Biochemist: The target is a nucleotidyltransferase from a Chthoniobacterales bacterium: MPEKVPRTDFSRALKALTSQPIEFVLIGGLAAIVHGAGRSTYDVDVVYNRTPENFRLIVKALAPFRPYLRGVAPNLPFVLDERTLRNGLNFTLLTAIGGIDLLGEVAGGTYRDLVPHARRVRGFGCEFLAINLDKLIELKRFAGRAKDQEVIAELEALRQDKIASAEQKRPDHF

The starting design is an 80-residue minibinder: MLSKYLEKQFKRMLRFYESLAPKFKSEKEAKELLEGLFNQFIKDYGVTKKEQKELKKIREKDFKKVVKKYKRKWRRRRGY

In silico complex, binder last:
């Protein structure tokens, strides 16, 4: 049995993040699953708004789950508080409820850049903003990672299926 | 050669690392935290072997700076 990080309970993680009025947009592998991808993922990836109020809300939501930096021994000096959020940018966290990535900026931009490309969705027993399919594909391409190539192809196929379905239902008018 | 985006993100990670430095108790602890952050960074950004070489140079420069600035403070935190 591997001594690896436990799988994330996405419902608990998203319920924690939605327990406060935190400004975030779901991206990454879980957003792909929301759009119908059949892949597993380990983490909840969100792009969060970097404002002092949002920092307070994130700390309130997540501090009870004893977050620490992934890849760093939990006894080394890190505490998720407003100061560390202000001083950092992107945090890949392990918590009692799983892996949660708090991203202040990705290659596709910040929260303010992504919100116009997000929509409210229901999933995992809660409601939240998730990046739309077109933008998710763009974000995966910006990352340029080899492991994302198969995911990009799946997302492109999903997008094409949705386009084809919409075009078949559209009446022909001349 | 590093993309502008990757270098910006790495320098942000180093600034964050530097903000934690006053709390380290030793050079060993400082090295361990930086190595953990670095290893996670290369995983998260899919950093190539070529890019890793360039980032390691920047990392070592920053580590030496942090050690020079705080080594005496760290000794006092452990010592009597």
């Amino acid at each position: 049995m591997p001594e690896k990080v436990p799988r994330t309970d996405f419902s608990r993680a998203l319920k924690a993040l939605t327990s406060q009025p935190i400004e975030f947009v779901l991206i990454g592998g879980l957003a792909a699953i929301v759009h119908g991808a059949g892949r597993s993922t380990y983490d909840v990836d969100v792009v969060y708004n970097r404002t002092p109020e949002n920092f307070r809300l994130i700390v309130k939501a997540l501090a009870p789950f004893r977050p620490y930096l992934r890849g760093v021994a939990p006894n080394l000096p890190f505490v998720l508080d407003e100061r560390t959020l202000r001083n950092g940018l992107n945090f890949t966290l392990l918590t009692a409820i799983g892996g949660i990535d708090l991203l202040g900026e990705v290659a596709g931009g910040t929260y303010r850049d992504l919100v116009p490309h997000a929509r409210r969705v229901r999933g995992f027993g809660c409601e939240f903003l998730a990046i739309n399919l077109d933008k998710l594909i763009e974000l995966k391409r910006f990352a340029g990672r080899a492991k994302d190539q198969e995911v990009i192809a799946e997302l492109e196929a999903l997008r094409q299926d949705k386009i084809a379905s919409a075009e078949q239902k559209r009446p022909d008018h001349f | 050669m590093l993309s502008k985006y990757l270098e910006k993100q790495f320098k942000r990670m180093l600034r964050f690392y530097e903000s934690l430095a006053p709390k380290f108790k030793s050079e060993k602890e400082a090295k361990e935290l930086l190595e953990g952050l670095f290893n996670q960074f290369i995983k998260d950004y899919g950093v190539t072997k070529k890019e890793q070489k360039e980032l390691k140079k920047i990392r070592e420069k920053d580590f030496k700076k942090v050690v020079k600035k705080y080594k005496r403070k760290w000794r006092r935190r452990r010592g009597y």

Where do they meet?

Structural biologist: Two binder helices lie across a largely loop-built surface. On the first, Phe16 nestles among the target's Leu69, Phe78, Thr84 and Phe91, while Tyr5 and Lys8 reach its Glu105–Ala107 loop. The second follows the target from Arg70 to Pro77. All structures and binding effects here are computed, and none has been tested experimentally.

Biochemist: Each step edits the parent sequence, the best binder so far. First comes Leu33→Val + Gln40→Val, on the second helix. Leu33 touches the target's Val72, Leu76 and Pro77, and Gln40 its Arg70. What is the net effect?

Structural biologist: A large predicted loss, so the parent stays. Val33 falls short of Pro77, perhaps leaving a gap in the hydrophobic packing. Val40 keeps Arg70 and adds the target's Thr92, but either edit could be responsible.

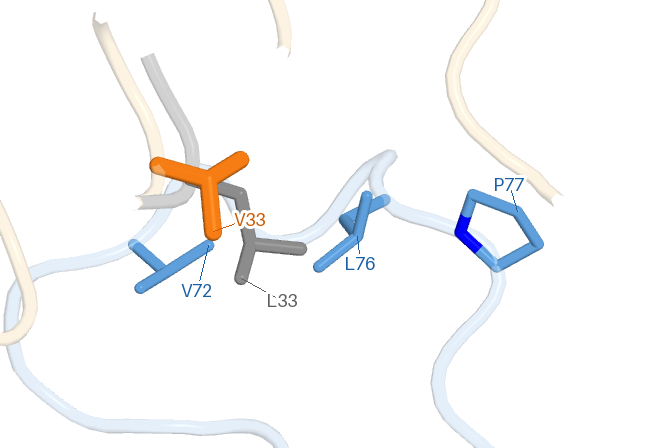
Leu33→Val beside Val72, Leu76 and Pro77, with the old side chain gray, the new one orange and target residues blue. Each close-up shows one of several predicted models, with close polar atoms joined by dashes; the text counts only contacts that most of the models share.

Biochemist: How would Lys8→Arg + Ile42→Leu change the interaction? Lys8 forms a salt bridge with the target's Glu105, while Ile42, on the second helix, has no lasting contact.

Structural biologist: It is predicted to strengthen it, and both edits enter the parent sequence. Arg8 keeps the bridge and Leu42 still makes no stable contact, so the contacts don't explain the gain.

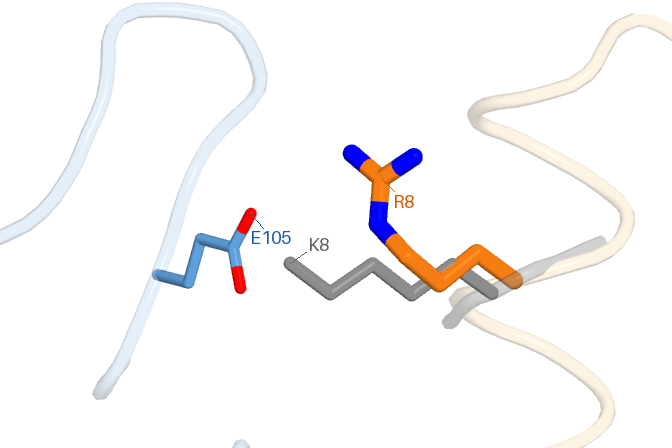
Lys8→Arg beside the target's Glu105.

Biochemist: Arg12, on the first helix, hydrogen-bonds to the target's backbone at Asn87 and Gly88 and touches Leu89, near the like-charged Arg50. Gly36, on the second, grazes Gly71 and Val72. How would binding shift with Arg12→Val + Gly36→Ser?

Structural biologist: It would likely weaken sharply in the model. Val12 keeps only Leu89. Ser36 bonds to Gly71's backbone and meets Val72, but the binder's Leu37 loses Val72, so either site may contribute.

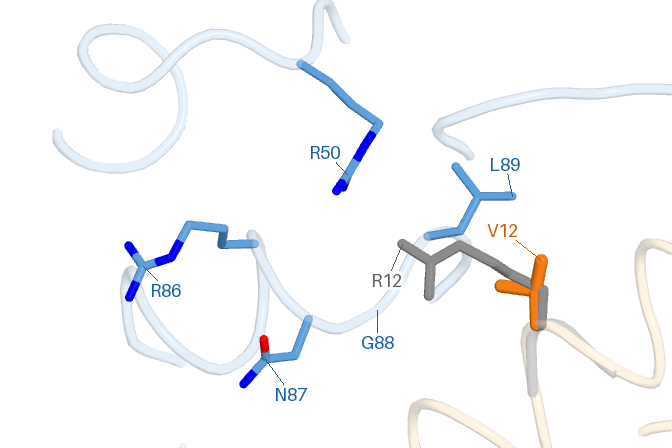
Arg12→Val with the target's Arg50 and Arg86 through Leu89.

Biochemist: Better or worse after Arg12→Ile + Lys23→Glu? Lys23, also on the first helix, rests on the target's Pro77, near its Arg83.

Structural biologist: Neither: predicted binding is similar, and the parent stands. Ile12 also keeps only Leu89, and Glu23 hardly reaches Pro77 or Arg83. Removing repulsion from the target's arginines may offset the lost hydrogen bonds.

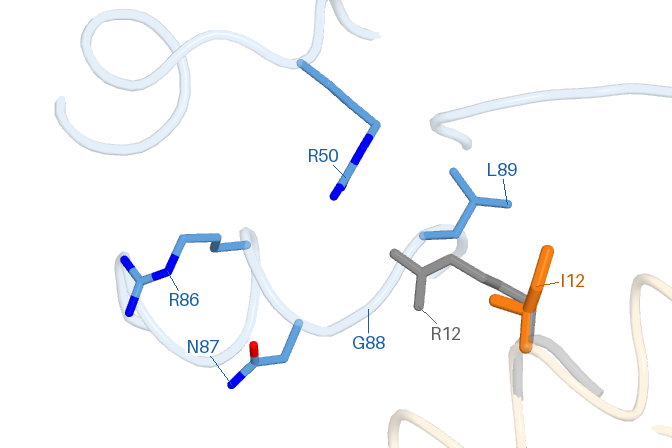
Arg12→Ile with the target's Arg50 and Arg86 through Leu89.

Biochemist: What is the expected effect of Ser19→Pro + Gln40→Asp? Ser19 touches the target's Asn87 and bonds through its own backbone to Arg83; Gln40 lies against Arg70.

Structural biologist: Binding is expected to diminish greatly, and the model cannot place the binder reliably. Proline may disrupt the first helix, though the shorter, charged Asp40 could also matter.

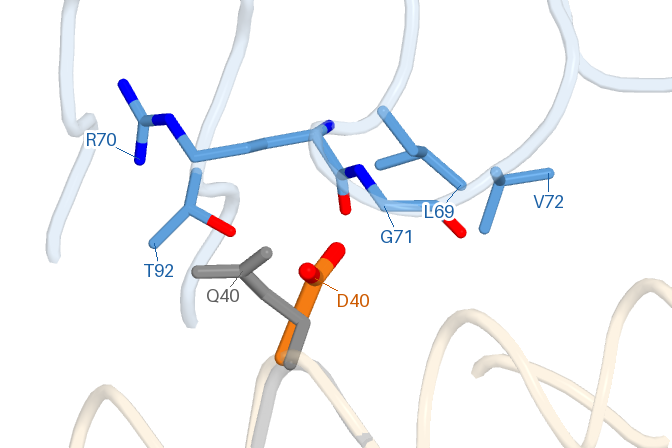
Gln40→Asp laid onto the earlier design's pose, near the target's Leu69 through Val72 and Thr92.

Biochemist: Tyr5 sits against the target's Val106 and Ala107, hydrogen-bonding to Ala107's backbone. Leu20 only brushes Pro77 and Thr84. What is the net effect of Tyr5→Phe + Leu20→Phe?

Structural biologist: A large computed loss. Phe5 touches Glu105 through Ala107 but loses the hydrogen bond, while Phe20 meets the target's Pro77 and Phe78. The missing hydroxyl or the added bulk could be the cost.

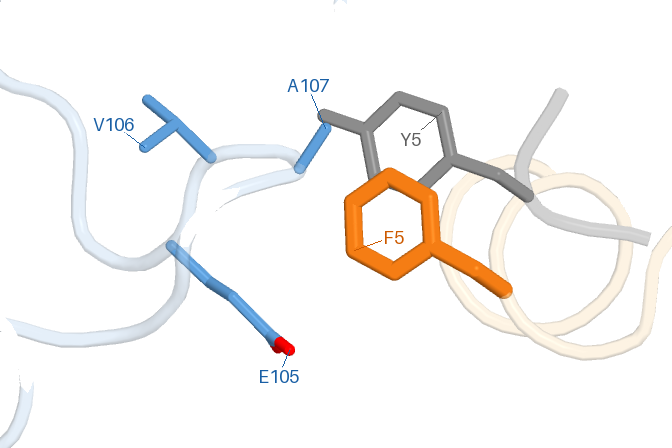
Tyr5→Phe beside the target's Glu105, Val106 and Ala107.

Biochemist: How would Lys23→Tyr + Asp44→Tyr change the interaction? Lys23 touches the target's Pro77, and the backbone of Asp44, on the second helix, bonds to its Arg145.

Structural biologist: It would weaken it greatly, by prediction. Tyr23 keeps Pro77, and Tyr44 trades Arg145 for the target's Leu103 and Val106. Other contacts appear, but the binder's Arg12 loses its bond to Gly88, Ser19 its bond to Arg83, and Leu37 its hold on Val72. The rings may nudge the binder out of position.

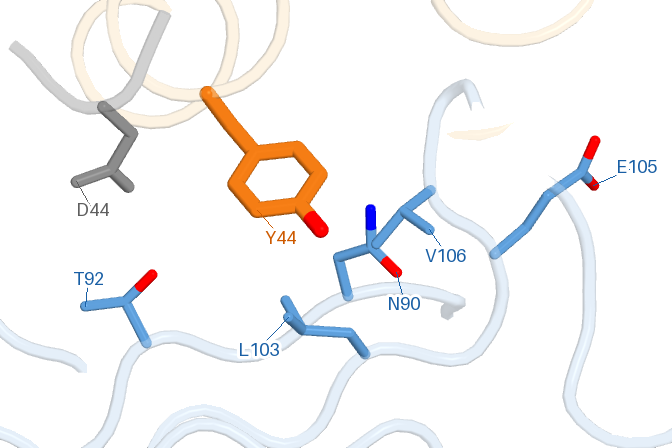
Asp44→Tyr among the target's Asn90, Thr92, Leu103, Glu105 and Val106.

Biochemist: How would binding shift with Glu32→Ala + Gln40→Tyr? On the second helix, Glu32 skims the target's Leu76, and Gln40 meets its Arg70.

Structural biologist: It would likely weaken severely, with no dependable modelled arrangement. Since Glu32 makes so little contact, I suspect position 40, though nothing isolates it.

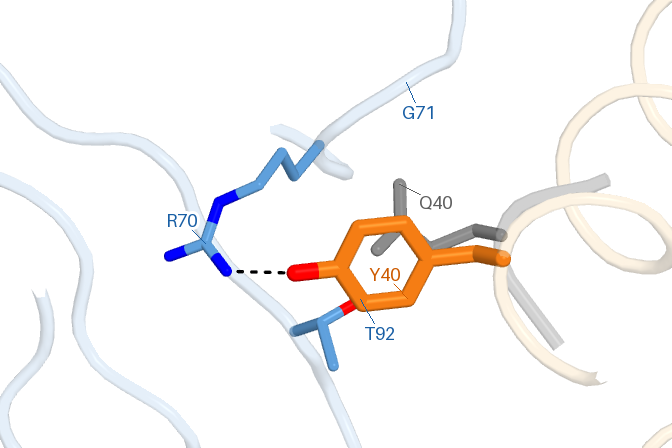
Gln40→Tyr near the target's Arg70, Gly71 and Thr92.

Biochemist: Better or worse after Tyr5→Gln + Gln40→Met? These are the residues against the target's Val106–Ala107 and Arg70, respectively.

Structural biologist: Much worse in the prediction, and the binder's placement is again uncertain. Gln5 gives up the ring and Met40 the polar amide; either might matter.

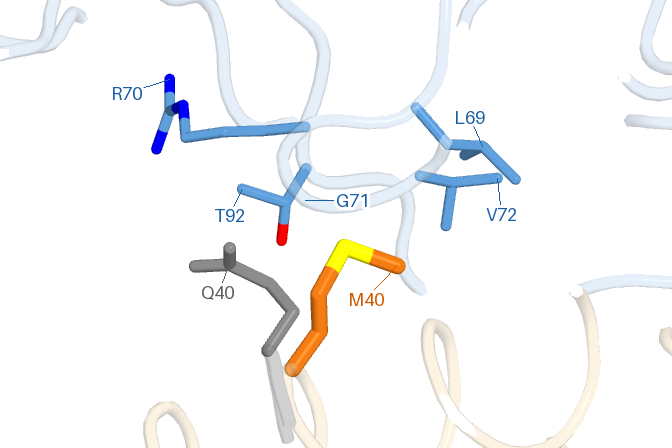
Gln40→Met near the target's Leu69 through Val72 and Thr92.

Biochemist: What is the expected effect of Tyr5→Arg + Phe38→Leu? Tyr5 bonds to the target's Ala107, while Phe38, on the second helix, has no consistent target contact.

Structural biologist: Binding is expected to fall steeply, with no trustworthy modelled complex. Arginine may fit poorly where the ring lay, or Leu38 may disturb the binder's own packing.

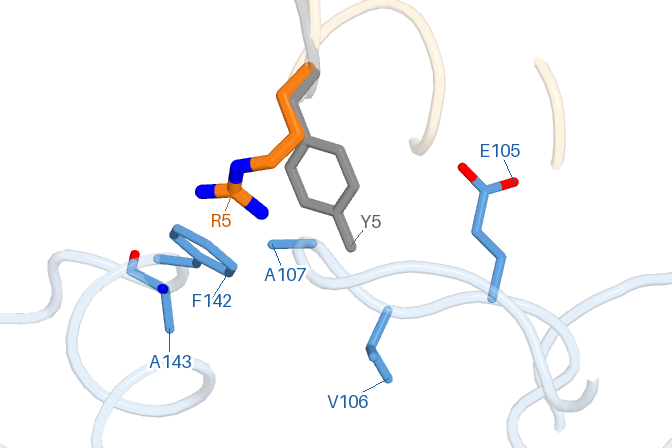
Tyr5→Arg laid onto the earlier design's pose, near the target's Glu105 through Ala107, Phe142 and Ala143.

Biochemist: What is the net effect of Arg8→Tyr + Lys23→Glu? Arg8 pairs with the target's Glu105, and Lys23 lies on Pro77 near Arg83.

Structural biologist: A predicted gain, and both edits join the parent sequence. Tyr8 lies against the target's Leu89 and Glu105 and hydrogen-bonds to the latter, while the binder's Gln9 gains a bond to Glu105's backbone. Glu23 makes little contact but removes a like charge near Arg83. Both edits may help.

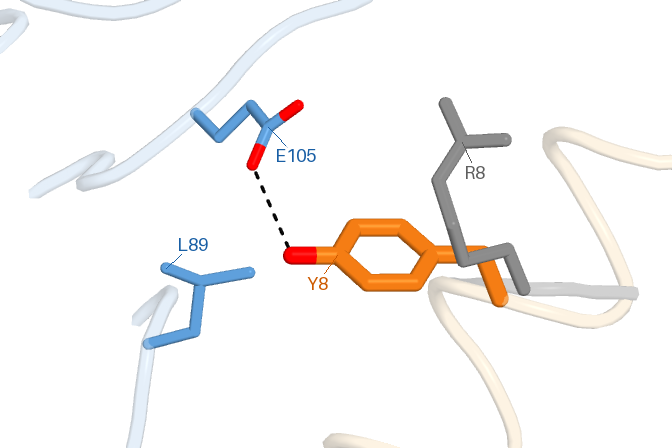
Arg8→Tyr beside the target's Leu89 and Glu105.

Biochemist: How would Tyr5→Phe + Leu33→Phe change the interaction? Tyr5 still bonds to the target's Ala107, and Leu33 now touches Leu76 and Pro77.

Structural biologist: It is predicted to weaken it greatly. Phe5 keeps its packing without the bond, and Phe33 loses Pro77. The binder's Tyr17 gains the target's Leu69, Val72 and Leu76, but Tyr8 and Gln9 let go of Glu105, suggesting a shifted fit.

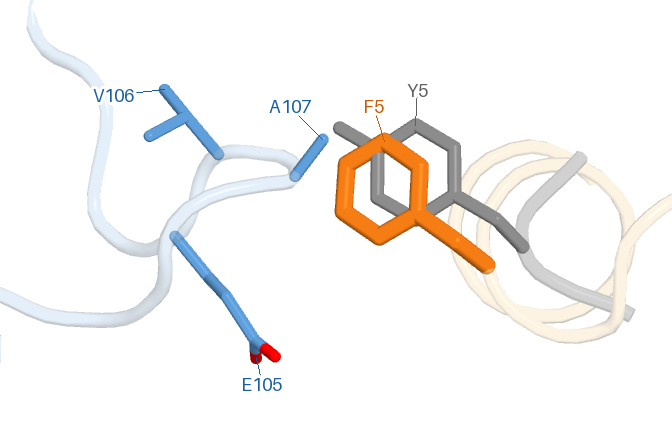
Tyr5→Phe beside the target's Glu105, Val106 and Ala107.

Biochemist: How would binding shift with Tyr8→Arg + Gln9→Asn? Tyr8 holds the target's Leu89 and Glu105; Gln9 bonds to Asn90 and Glu105's backbone.

Structural biologist: It would likely weaken, by the model. Arg8 restores the salt bridge but loses Leu89, and Asn9, one carbon shorter, seems unable to reach glutamine's bonding partners.

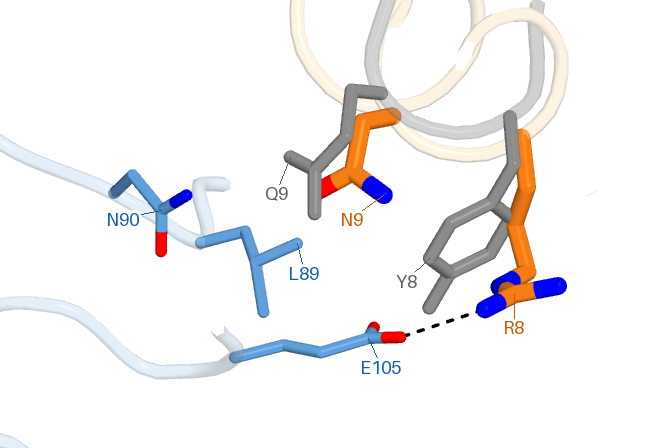
Tyr8→Arg + Gln9→Asn near the target's Leu89, Asn90 and Glu105.

Biochemist: Better or worse after Gln9→Asn + Glu32→Tyr? Gln9 has those same bonds, and Glu32 grazes the target's Leu76.

Structural biologist: Far worse, as modelled. Asn9 again loses the bonds, the binder's Tyr8 no longer rests against Glu105, and Tyr32 still only grazes Leu76. Reach at position 9 probably matters, although Tyr32 may share the cost.

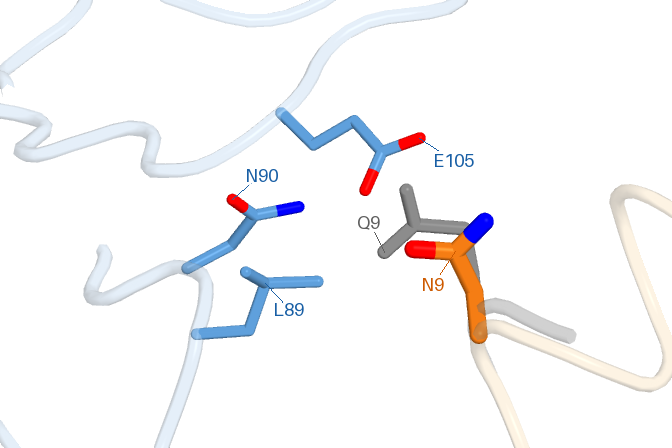
Gln9→Asn near the target's Leu89, Asn90 and Glu105.

Biochemist: What is the expected effect of Arg12→Val + Ser19→Val? Arg12 engages the target's Gly88 and Leu89, and Ser19 its Arg83 and Asn87.

Structural biologist: Binding is expected to drop sharply. Val19 keeps serine's contacts, but Val12 retains only Leu89. The binder's Tyr8 loses its packing and Gln9 its bond to Glu105. Valine is a poor helix former, so both edits may unsettle this helix.

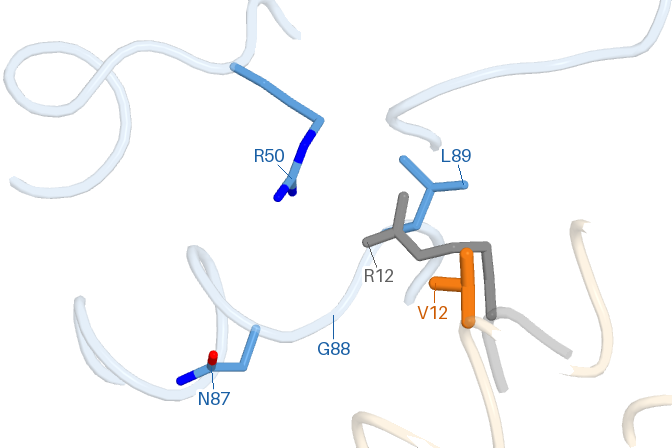
Arg12→Val with the target's Arg50, Asn87, Gly88 and Leu89.

Biochemist: Which design comes out best?

Structural biologist: The one carrying Lys8→Tyr + Lys23→Glu + Ile42→Leu, with a confidently modelled interface and better predicted binding than the start: MLSKYLEYQFKRMLRFYESLAPEFKSEKEAKELLEGLFNQFLKDYGVTKKEQKELKKIREKDFKKVVKKYKRKWRRRRGY

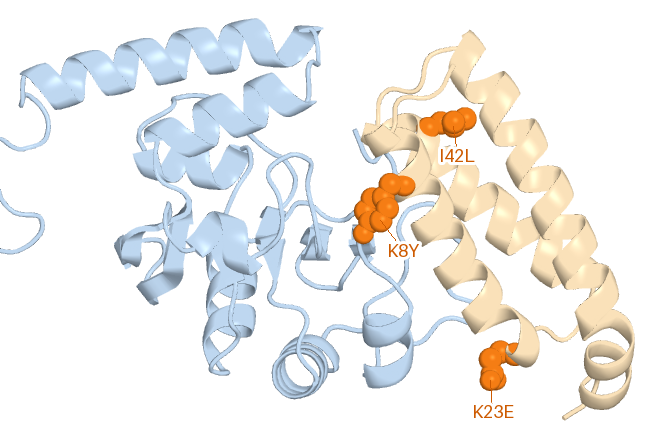
The final complex, with the target pale blue, the binder pale orange and side chains that differ from the start as orange spheres.

Biochemist: So what does this target want from a binder?

Structural biologist: Every step pairs edits, so individual preferences are inferred. The predictions favor rings that also hydrogen-bond: Tyr5 at the target's Ala107 and Tyr8 at its Glu105, with Gln9 long enough to reach Asn90. Phe16, never varied, fills the central hydrophobic patch. On the second helix they favor Leu33 against the target's Leu76 and Pro77, and Gln40 against its Arg70. Arginine suits position 12, though isoleucine may be tolerated, and glutamate suits 23, near the target's Arg83. They disfavor replacing Tyr5, Leu33 or Gln40, shortening Gln9, and putting valine at 12 or proline or valine at 19.